Researcher: The target is a WGR domain-containing protein from Candidatus Bandiella numerosa, or possibly one domain of it: MTNSLKYKAKYSSALPVIQSHLWKRYYFESKDRYYIVILQQDLFHEWSIIKCYGGKDNKLGNLIIQSCDSYDEAINEIEEIKKTRKAHKYVLKYRK

The starting nanobody, numbered sequentially along its chain, is: QVQLQESGGGLVQAGGSLRLSCAASGSTSNLGAMGWYRQAPGKEREFVATISRGGTTNYADSVKGRFTISRDNAKNTVYLQMNSLKPEDTAVYYCAVKVLYSPGSSLYDTYWGQGTQVTVSS

In silico complex, binder last:
Amino acid sequence: MTNSLKYKAKYSSALPVIQSHLWKRYYFESKDRYYIVILQQDLFHEWSIIKCYGGKDNKLGNLIIQSCDSYDEAINEIEEIKKTRKAHKYVLKYRK
Amino acid sequence: QVQLQESGGGLVQAGGSLRLSCAASGSTSNLGAMGWYRQAPGKEREFVATISRGGTTNYADSVKGRFTISRDNAKNTVYLQMNSLKPEDTAVYYCAVKVLYSPGSSLYDTYWGQGTQVTVSS
Repeated sequence: MTNSLKYKAKYSSALPVIQSHLWKRYYFESKDRYYIVILQQDLFHEWSIIKCYGGKDNKLGNLIIQSCDSYDEAINEIEEIKKTRKAHKYVLKYRK
Repeated sequence: QVQLQESGGGLVQAGGSLRLSCAASGSTSNLGAMGWYRQAPGKEREFVATISRGGTTNYADSVKGRFTISRDNAKNTVYLQMNSLKPEDTAVYYCAVKVLYSPGSSLYDTYWGQGTQVTVSS
């Protein structure tokens, strides 16, 4: 368990350098699996991609938090994730 | 794997100054961004300031112009210089440090200190 899992409540506060209009959430799924991708700034206001994925019937999923050097780098990574999920037969079901 | 030790808190009159320190020890070869948060009684923990590995800083509006964050990478230590303190700055101050899994890794964990009390009397 990582300390990063303890901060979801803190992301609700208005921070002065947070650009929340650029935050994104993507929900991909296949028949038996899900893959959630969240683009947001972390506690240090740096761009992060949070990946949460696993089997729909399995409460044990995977969580990966990836730091990015810039917004542009994060967007490029999101586009690569979209390509990979489509190649692995996931369908984007939801985007915010 | 990383231990954080805050120091420098205490009691000070309004208008005074304090300097907080947070030293990281243990597996410190891959420290990333560092920062300070604070929590007053009955309130949620709130952002104060952050500093990137490269020295880029960010501040909460409530502390801009009064607080300065800095870091010494050779000592793996982050500092918060707090000037013109107000009673509303009274809180437990926590340092936080991003620790990368390896050199060049984008994967990381966040570590927190145990906190240091700052009390500003009127």

Modeller: Every structure and outcome here comes from computational prediction, and none from measurement.

Researcher: In the first trial, is the T50I variant expected to bind the target worse?

Modeller: No, about equally. The binder's T50, in CDR2, packs against the target's F44. Isoleucine is also branched and could plausibly do the same, but the variant has no reliable pose to confirm it. The starting design remains the running best.

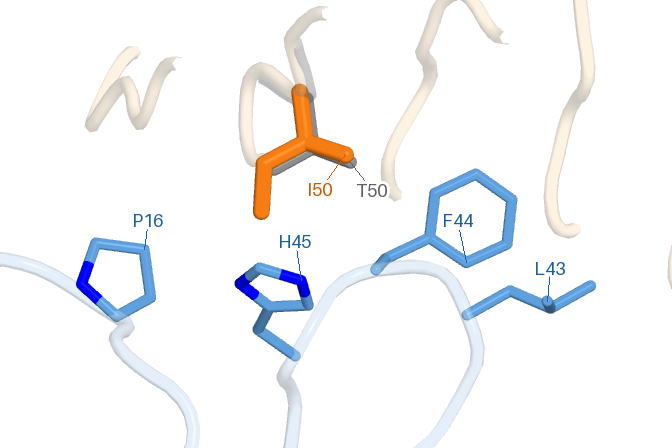
T50I near the target's P16, L43, F44 and H45, with the old side chain gray, the new one orange and target residues blue. Only one of the repeated predictions is pictured each time, with dashes for its possible hydrogen bonds; the text counts only contacts that most of the models share.

Researcher: Will the target be bound less tightly after N58S+K98E?

Modeller: Yes, less tightly, by prediction. N58 in CDR2 only grazes the target, but K98 in CDR3 forms salt bridges with the target's D42 and E46, hydrogen bonds to S67 and packs on F44. The new pose is uncertain. Glutamate would face two like charges, making it the likelier cause, though the edits come together.

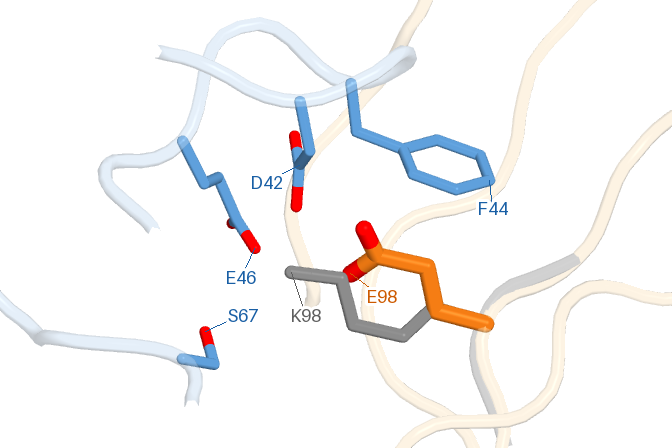
K98E, overlaid on the earlier pose, with the target's D42, F44, E46 and S67.

Researcher: Is K98N an upgrade?

Modeller: No, a predicted downgrade, with no dependable pose. Asparagine is short and neutral, so it cannot replace lysine's salt bridges to the target's D42 and E46. This single edit suggests that avoiding repulsion is not enough: the site wants charge, reach or both.

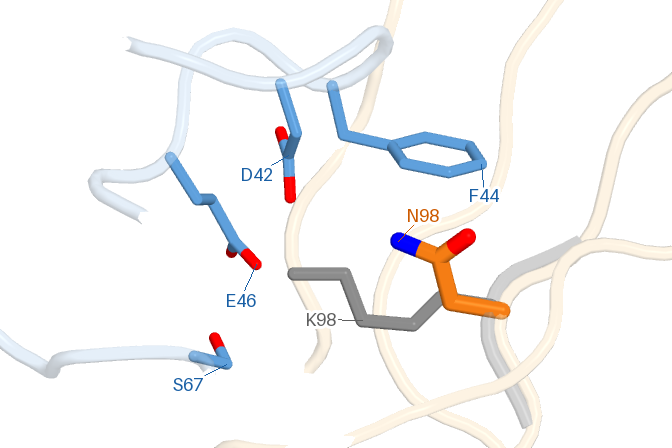
K98N, overlaid on the earlier pose, with the target's D42, F44, E46 and S67.

Researcher: Claim: the G35I+Y101L variant is a better binder than the running best. Agree or disagree?

Modeller: Disagree; it is modelled to bind worse, and its placement is uncertain. G35 in CDR1 lightly touches the target's F44, and Y101 in CDR3 brushes its T2. Replacing glycine with a branched side chain may crowd F44, but this trial cannot separate the edits.

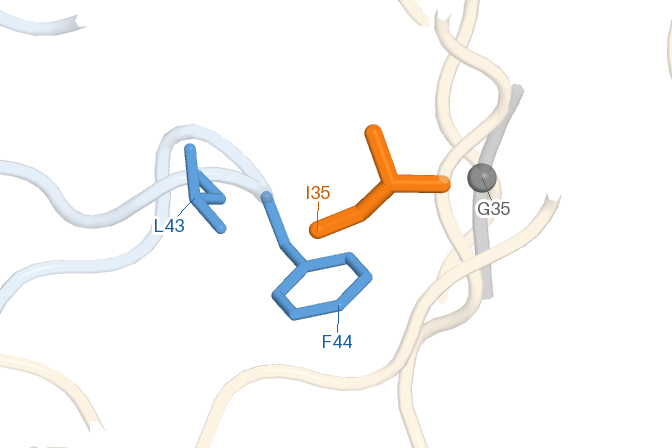
G35I, overlaid on the earlier pose, with the target's L43 and F44.

Researcher: Does T110F+Y111W give the target a stronger partner than the running best?

Modeller: No, the prediction is a weaker one. In CDR3, T110 lies against the target's F44, while Y111 has no lasting contact. No clear pose emerges. Phenylalanine may be too bulky beside F44, or tryptophan may disturb the loop.

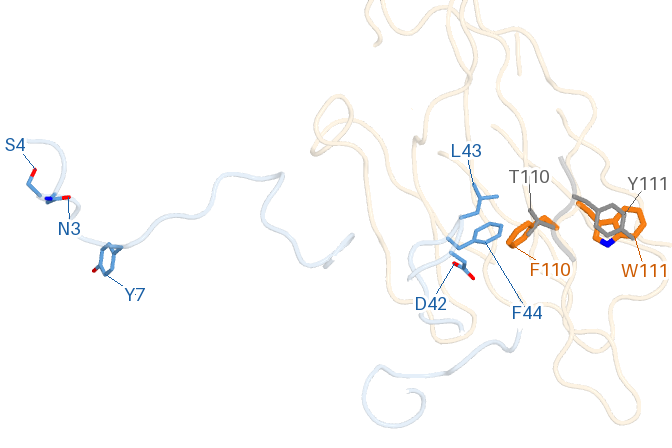
T110F+Y111W with target residues including Y7, D42, L43 and F44.

Researcher: Is the Y101L+S106K variant going to bind the target worse?

Modeller: No, better in the prediction, and it becomes the running best. Both positions are in CDR3. L101 gives up the faint touch on the target's T2, and K106 keeps serine's backbone hydrogen bond with the target's S67. The binder's Y108 gains a backbone hydrogen bond with I65 and packing on Q66. The loop may pair better with that target strand, though neither edit can claim the credit alone.

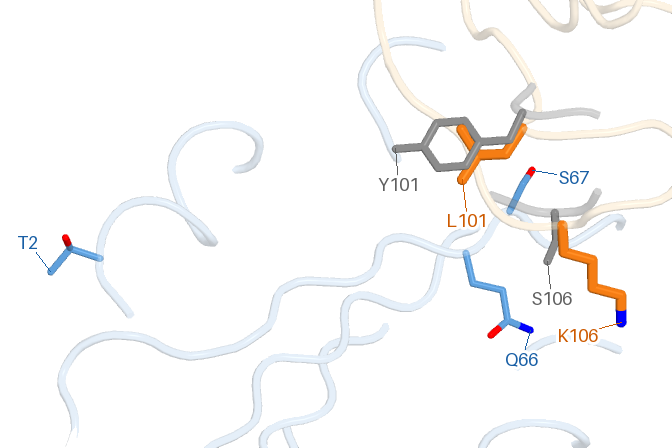
Y101L+S106K with the target's T2, Q66 and S67.

Researcher: Will the target be bound less tightly after A33S?

Modeller: Yes, less tightly in the model. The methyl group of A33, in CDR1, rests against the target's F44. The serine variant has no trustworthy pose, but I infer that even a small polar group suits this aromatic contact poorly.

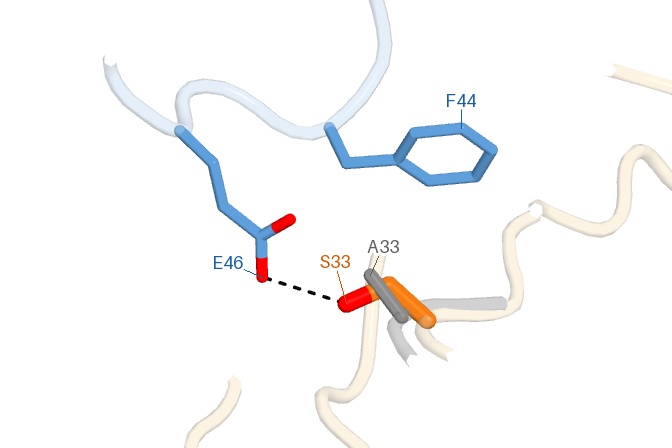
A33S with the target's F44 and E46.

Researcher: Is Y59T an upgrade?

Modeller: No, more of a predicted sidegrade, so it is not kept. Y59 in CDR2 just reaches the target's P16, and threonine makes no steady contact. The binder's F47 also stops packing on the target's L15, and its D61 on P16. That edge of the interface seems to contribute little.

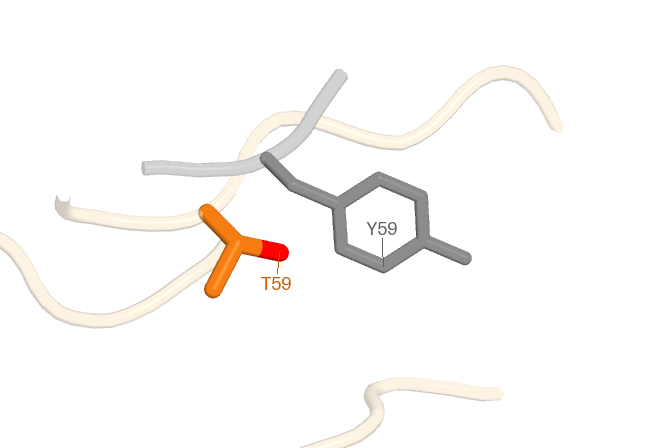
Y59T, with no target residue close enough to be drawn.

Researcher: Claim: the Y108V variant is a better binder than the running best. Agree or disagree?

Modeller: Agree, it is predicted to bind better, and the edit carries forward. In CDR3, Y108 hydrogen bonds to the target's D42 and packs on D42, I65, Q66 and S67. Valine keeps only the backbone bond with I65 and the packing on I65 and S67. The binder's K106 gains a salt bridge with the target's D69, while packing on L15, P16 and V17 falls away. Valine favors strand geometry, so it may seat the loop better despite touching less.

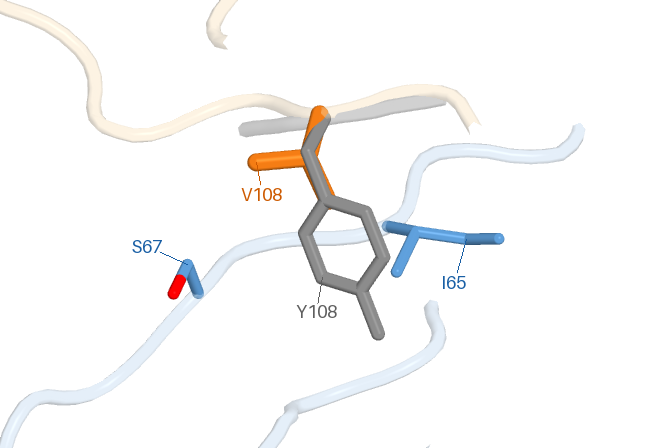
Y108V, with the old binder overlaid on the new pose, beside the target's I65 and S67.

Researcher: Does T50Y+N58M give the target a stronger partner than the running best?

Modeller: No, a far weaker one is predicted, without a settled pose. In CDR2, T50 packs on the target's F44, and N58 now hydrogen bonds to its H45. Tyrosine may overfill the space by F44, and methionine cannot readily replace that bond. Either could contribute.

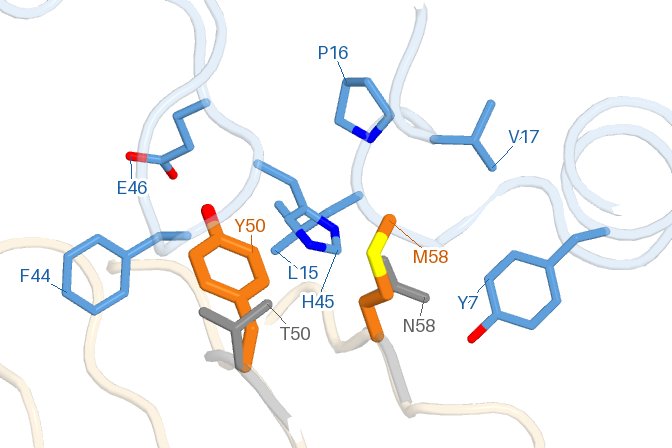
T50Y+N58M, overlaid on the earlier pose, with target residues including P16, V17, F44 and H45.

Researcher: Is the Y59R+A96K variant going to bind the target worse?

Modeller: Yes, much worse by prediction, and it cannot be placed confidently. Y59 in CDR2 has no steady contact here, whereas A96 in CDR3 packs on the target's F44. I suspect the long, charged lysine in that snug nonpolar spot, although it is not tested alone.

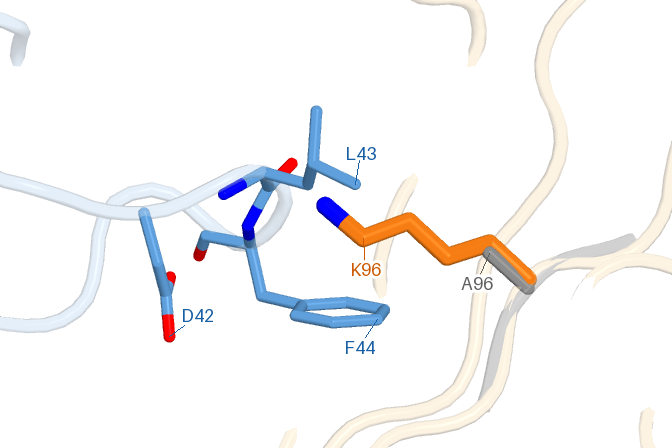
A96K, overlaid on the earlier pose, with the target's D42, L43 and F44.

Researcher: Will the target be bound less tightly after A33Y+T50I?

Modeller: Yes, far less tightly, the model predicts, with no reliable pose. The binder's A33 and T50 both pack on the target's F44. T50I alone was about neutral on the starting design, which points toward tyrosine's bulk, or the two edits crowding F44 together.

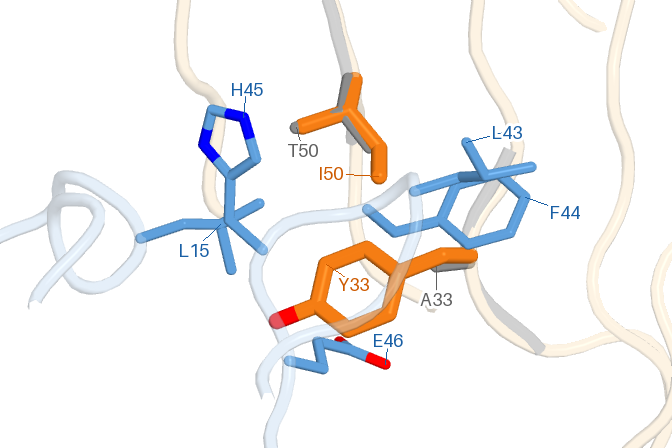
A33Y+T50I, overlaid on the earlier pose, with target residues including L43, F44, H45 and E46.

Researcher: Is V97T+L100P an upgrade?

Modeller: Yes, a large predicted upgrade, and the new running best. In CDR3, residue 97 only skims the target's F44 before and after, and neither leucine nor proline at 100 holds a contact. The binder's K98 adds packing on the target's D42, but the contacts hardly explain so large a gain. Proline may stiffen the loop in a useful shape, though its effect is not isolated.

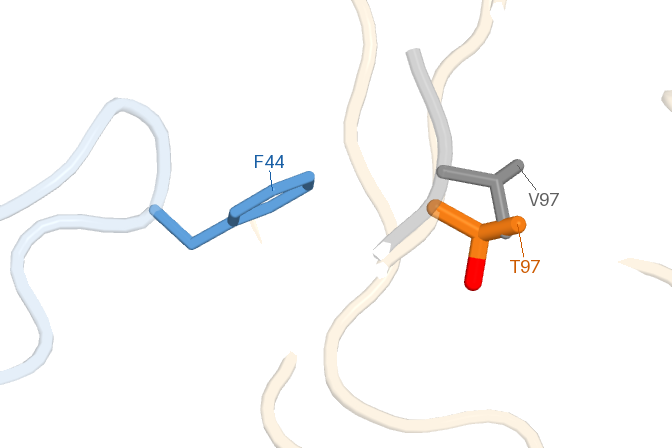
V97T with the target's F44.

Researcher: Claim: the A96H+V108Y variant is a better binder than the running best. Agree or disagree?

Modeller: Disagree; it is expected to bind far worse, and the pose is unresolved. V108Y reverses a favorable edit against the target's I65 and S67. Yet earlier designs dock with tyrosine there, so histidine probably adds a problem by crowding the target's F44, where A96 packs.

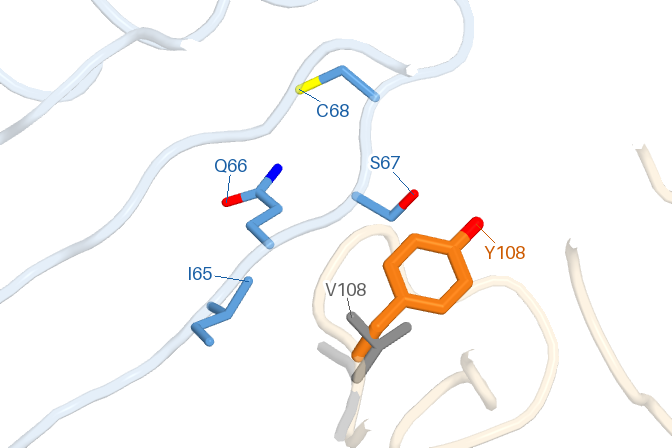
V108Y, overlaid on the earlier pose, with the target's I65, Q66, S67 and C68.

Researcher: Does L107K give the target a stronger partner than the running best?

Modeller: No, a weaker one in the prediction. L107 in CDR3 packs on the target's Q66, while lysine packs on I64 instead and forms no salt bridge. Leucine's compact, nonpolar side chain seems to suit this strand better.

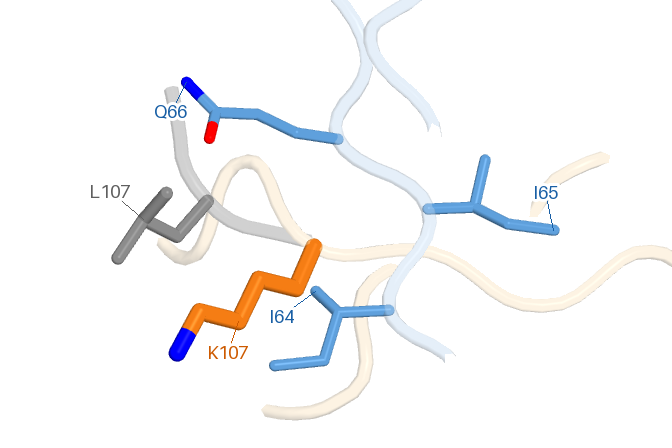
L107K with the target's I64, I65 and Q66.

Researcher: Is the A33D+L107G variant going to bind the target worse?

Modeller: Yes, far worse as modelled, with no credible pose. Aspartate would put a negative charge against the target's F44 and near its E46. Glycine removes the side chain that packs on the target's Q66 and may loosen CDR3. Both are plausible causes.

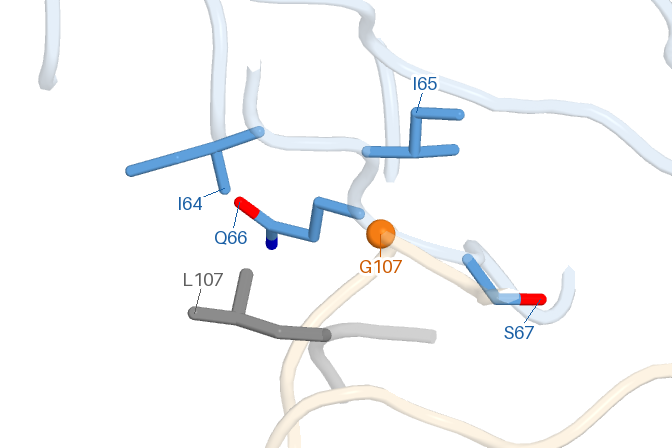
L107G, overlaid on the earlier pose, with the target's I64, I65, Q66 and S67.

Researcher: Will the target be bound less tightly after N58M+K106Y?

Modeller: Yes, much less tightly by prediction. The binder's N58 now only brushes the target's H45, and methionine adds packing on P16 and H45. Tyrosine at 106 keeps the backbone bond with the target's S67 but loses lysine's salt bridges, which by now reach both D69 and E73. Losing that charge is my likelier explanation, although N58M also appears in another poor pair.

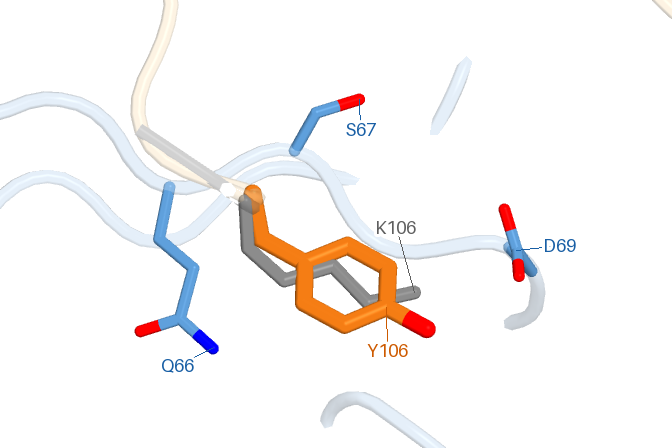
K106Y, with the old binder overlaid on the new pose, beside the target's Q66, S67 and D69.

Researcher: Is K98Y+L107I an upgrade?

Modeller: No, a steep predicted downgrade, leaving the pose in doubt. Isoleucine is a mild change at the contact with the target's Q66, but tyrosine cannot make K98's salt bridges with D42 and E46. That fits the other replacements of this lysine, without clearing L107I.

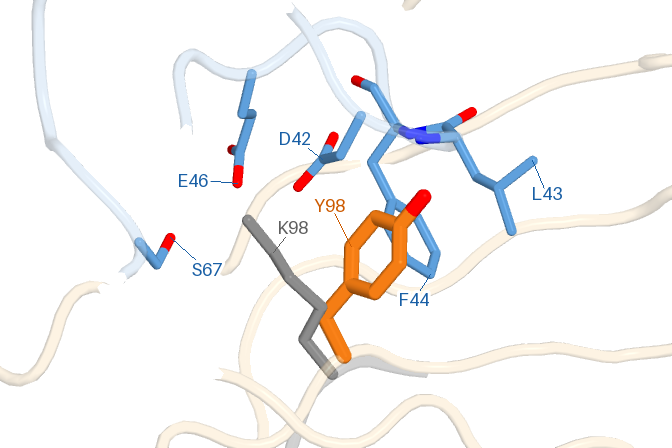
K98Y, overlaid on the earlier pose, with target residues including D42, F44, E46 and S67.

Researcher: Claim: the A33R+N58F variant is a better binder than the running best. Agree or disagree?

Modeller: Disagree; its predicted binding is far worse. Arginine still packs on the target's F44 and adds packing and a salt bridge with E46, while F58, like asparagine, scarcely meets H45. However, the pose shifts. The larger side chains may displace the binder, costing more than the new salt bridge returns.

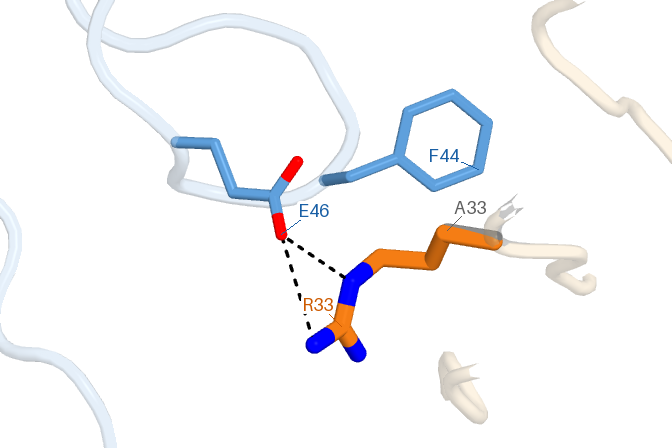
A33R, with the old binder overlaid on the new pose, beside the target's F44 and E46.

Researcher: Which design is best overall?

Modeller: The one carrying V97T+L100P+Y101L+S106K+Y108V, all in CDR3. It is predicted to bind far better than the start, with moderate confidence in its interface: QVQLQESGGGLVQAGGSLRLSCAASGSTSNLGAMGWYRQAPGKEREFVATISRGGTTNYADSVKGRFTISRDNAKNTVYLQMNSLKPEDTAVYYCATKVPLSPGSKLVDTYWGQGTQVTVSS

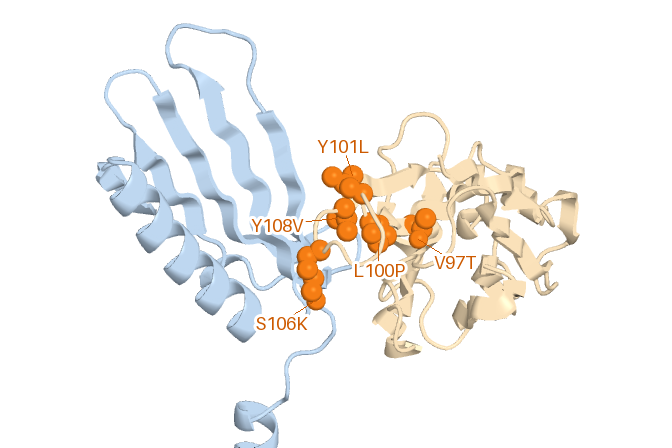
The final complex, with the target pale blue, the binder pale orange and side chains that differ from the start as orange spheres.

Researcher: What does this target want from a binder?

Modeller: The predictions favor compact side chains around the target's F44, supplied by the binder's A33, T50, A96 and T110. Beside them, the framework's Y37 and W112 pack on the target's L43, with Y37 also hydrogen bonding to its backbone, and F47 packs on H45.

They also favor lysine at binder position 98 for the target's D42 and E46, and apparently at 106 for D69 and E73. CDR3 does best with backbone bonds from 106 and 108 to the target's S67 and I65, leucine at 107 and valine at 108. The T97 and P100 pair helps too, perhaps through loop shape.

The predictions argue against removing either lysine, making residue 33 polar, or adding bulk or charge around the target's F44, though much of that evidence comes from paired edits. Extra contacts at the rim do not by themselves improve predicted binding.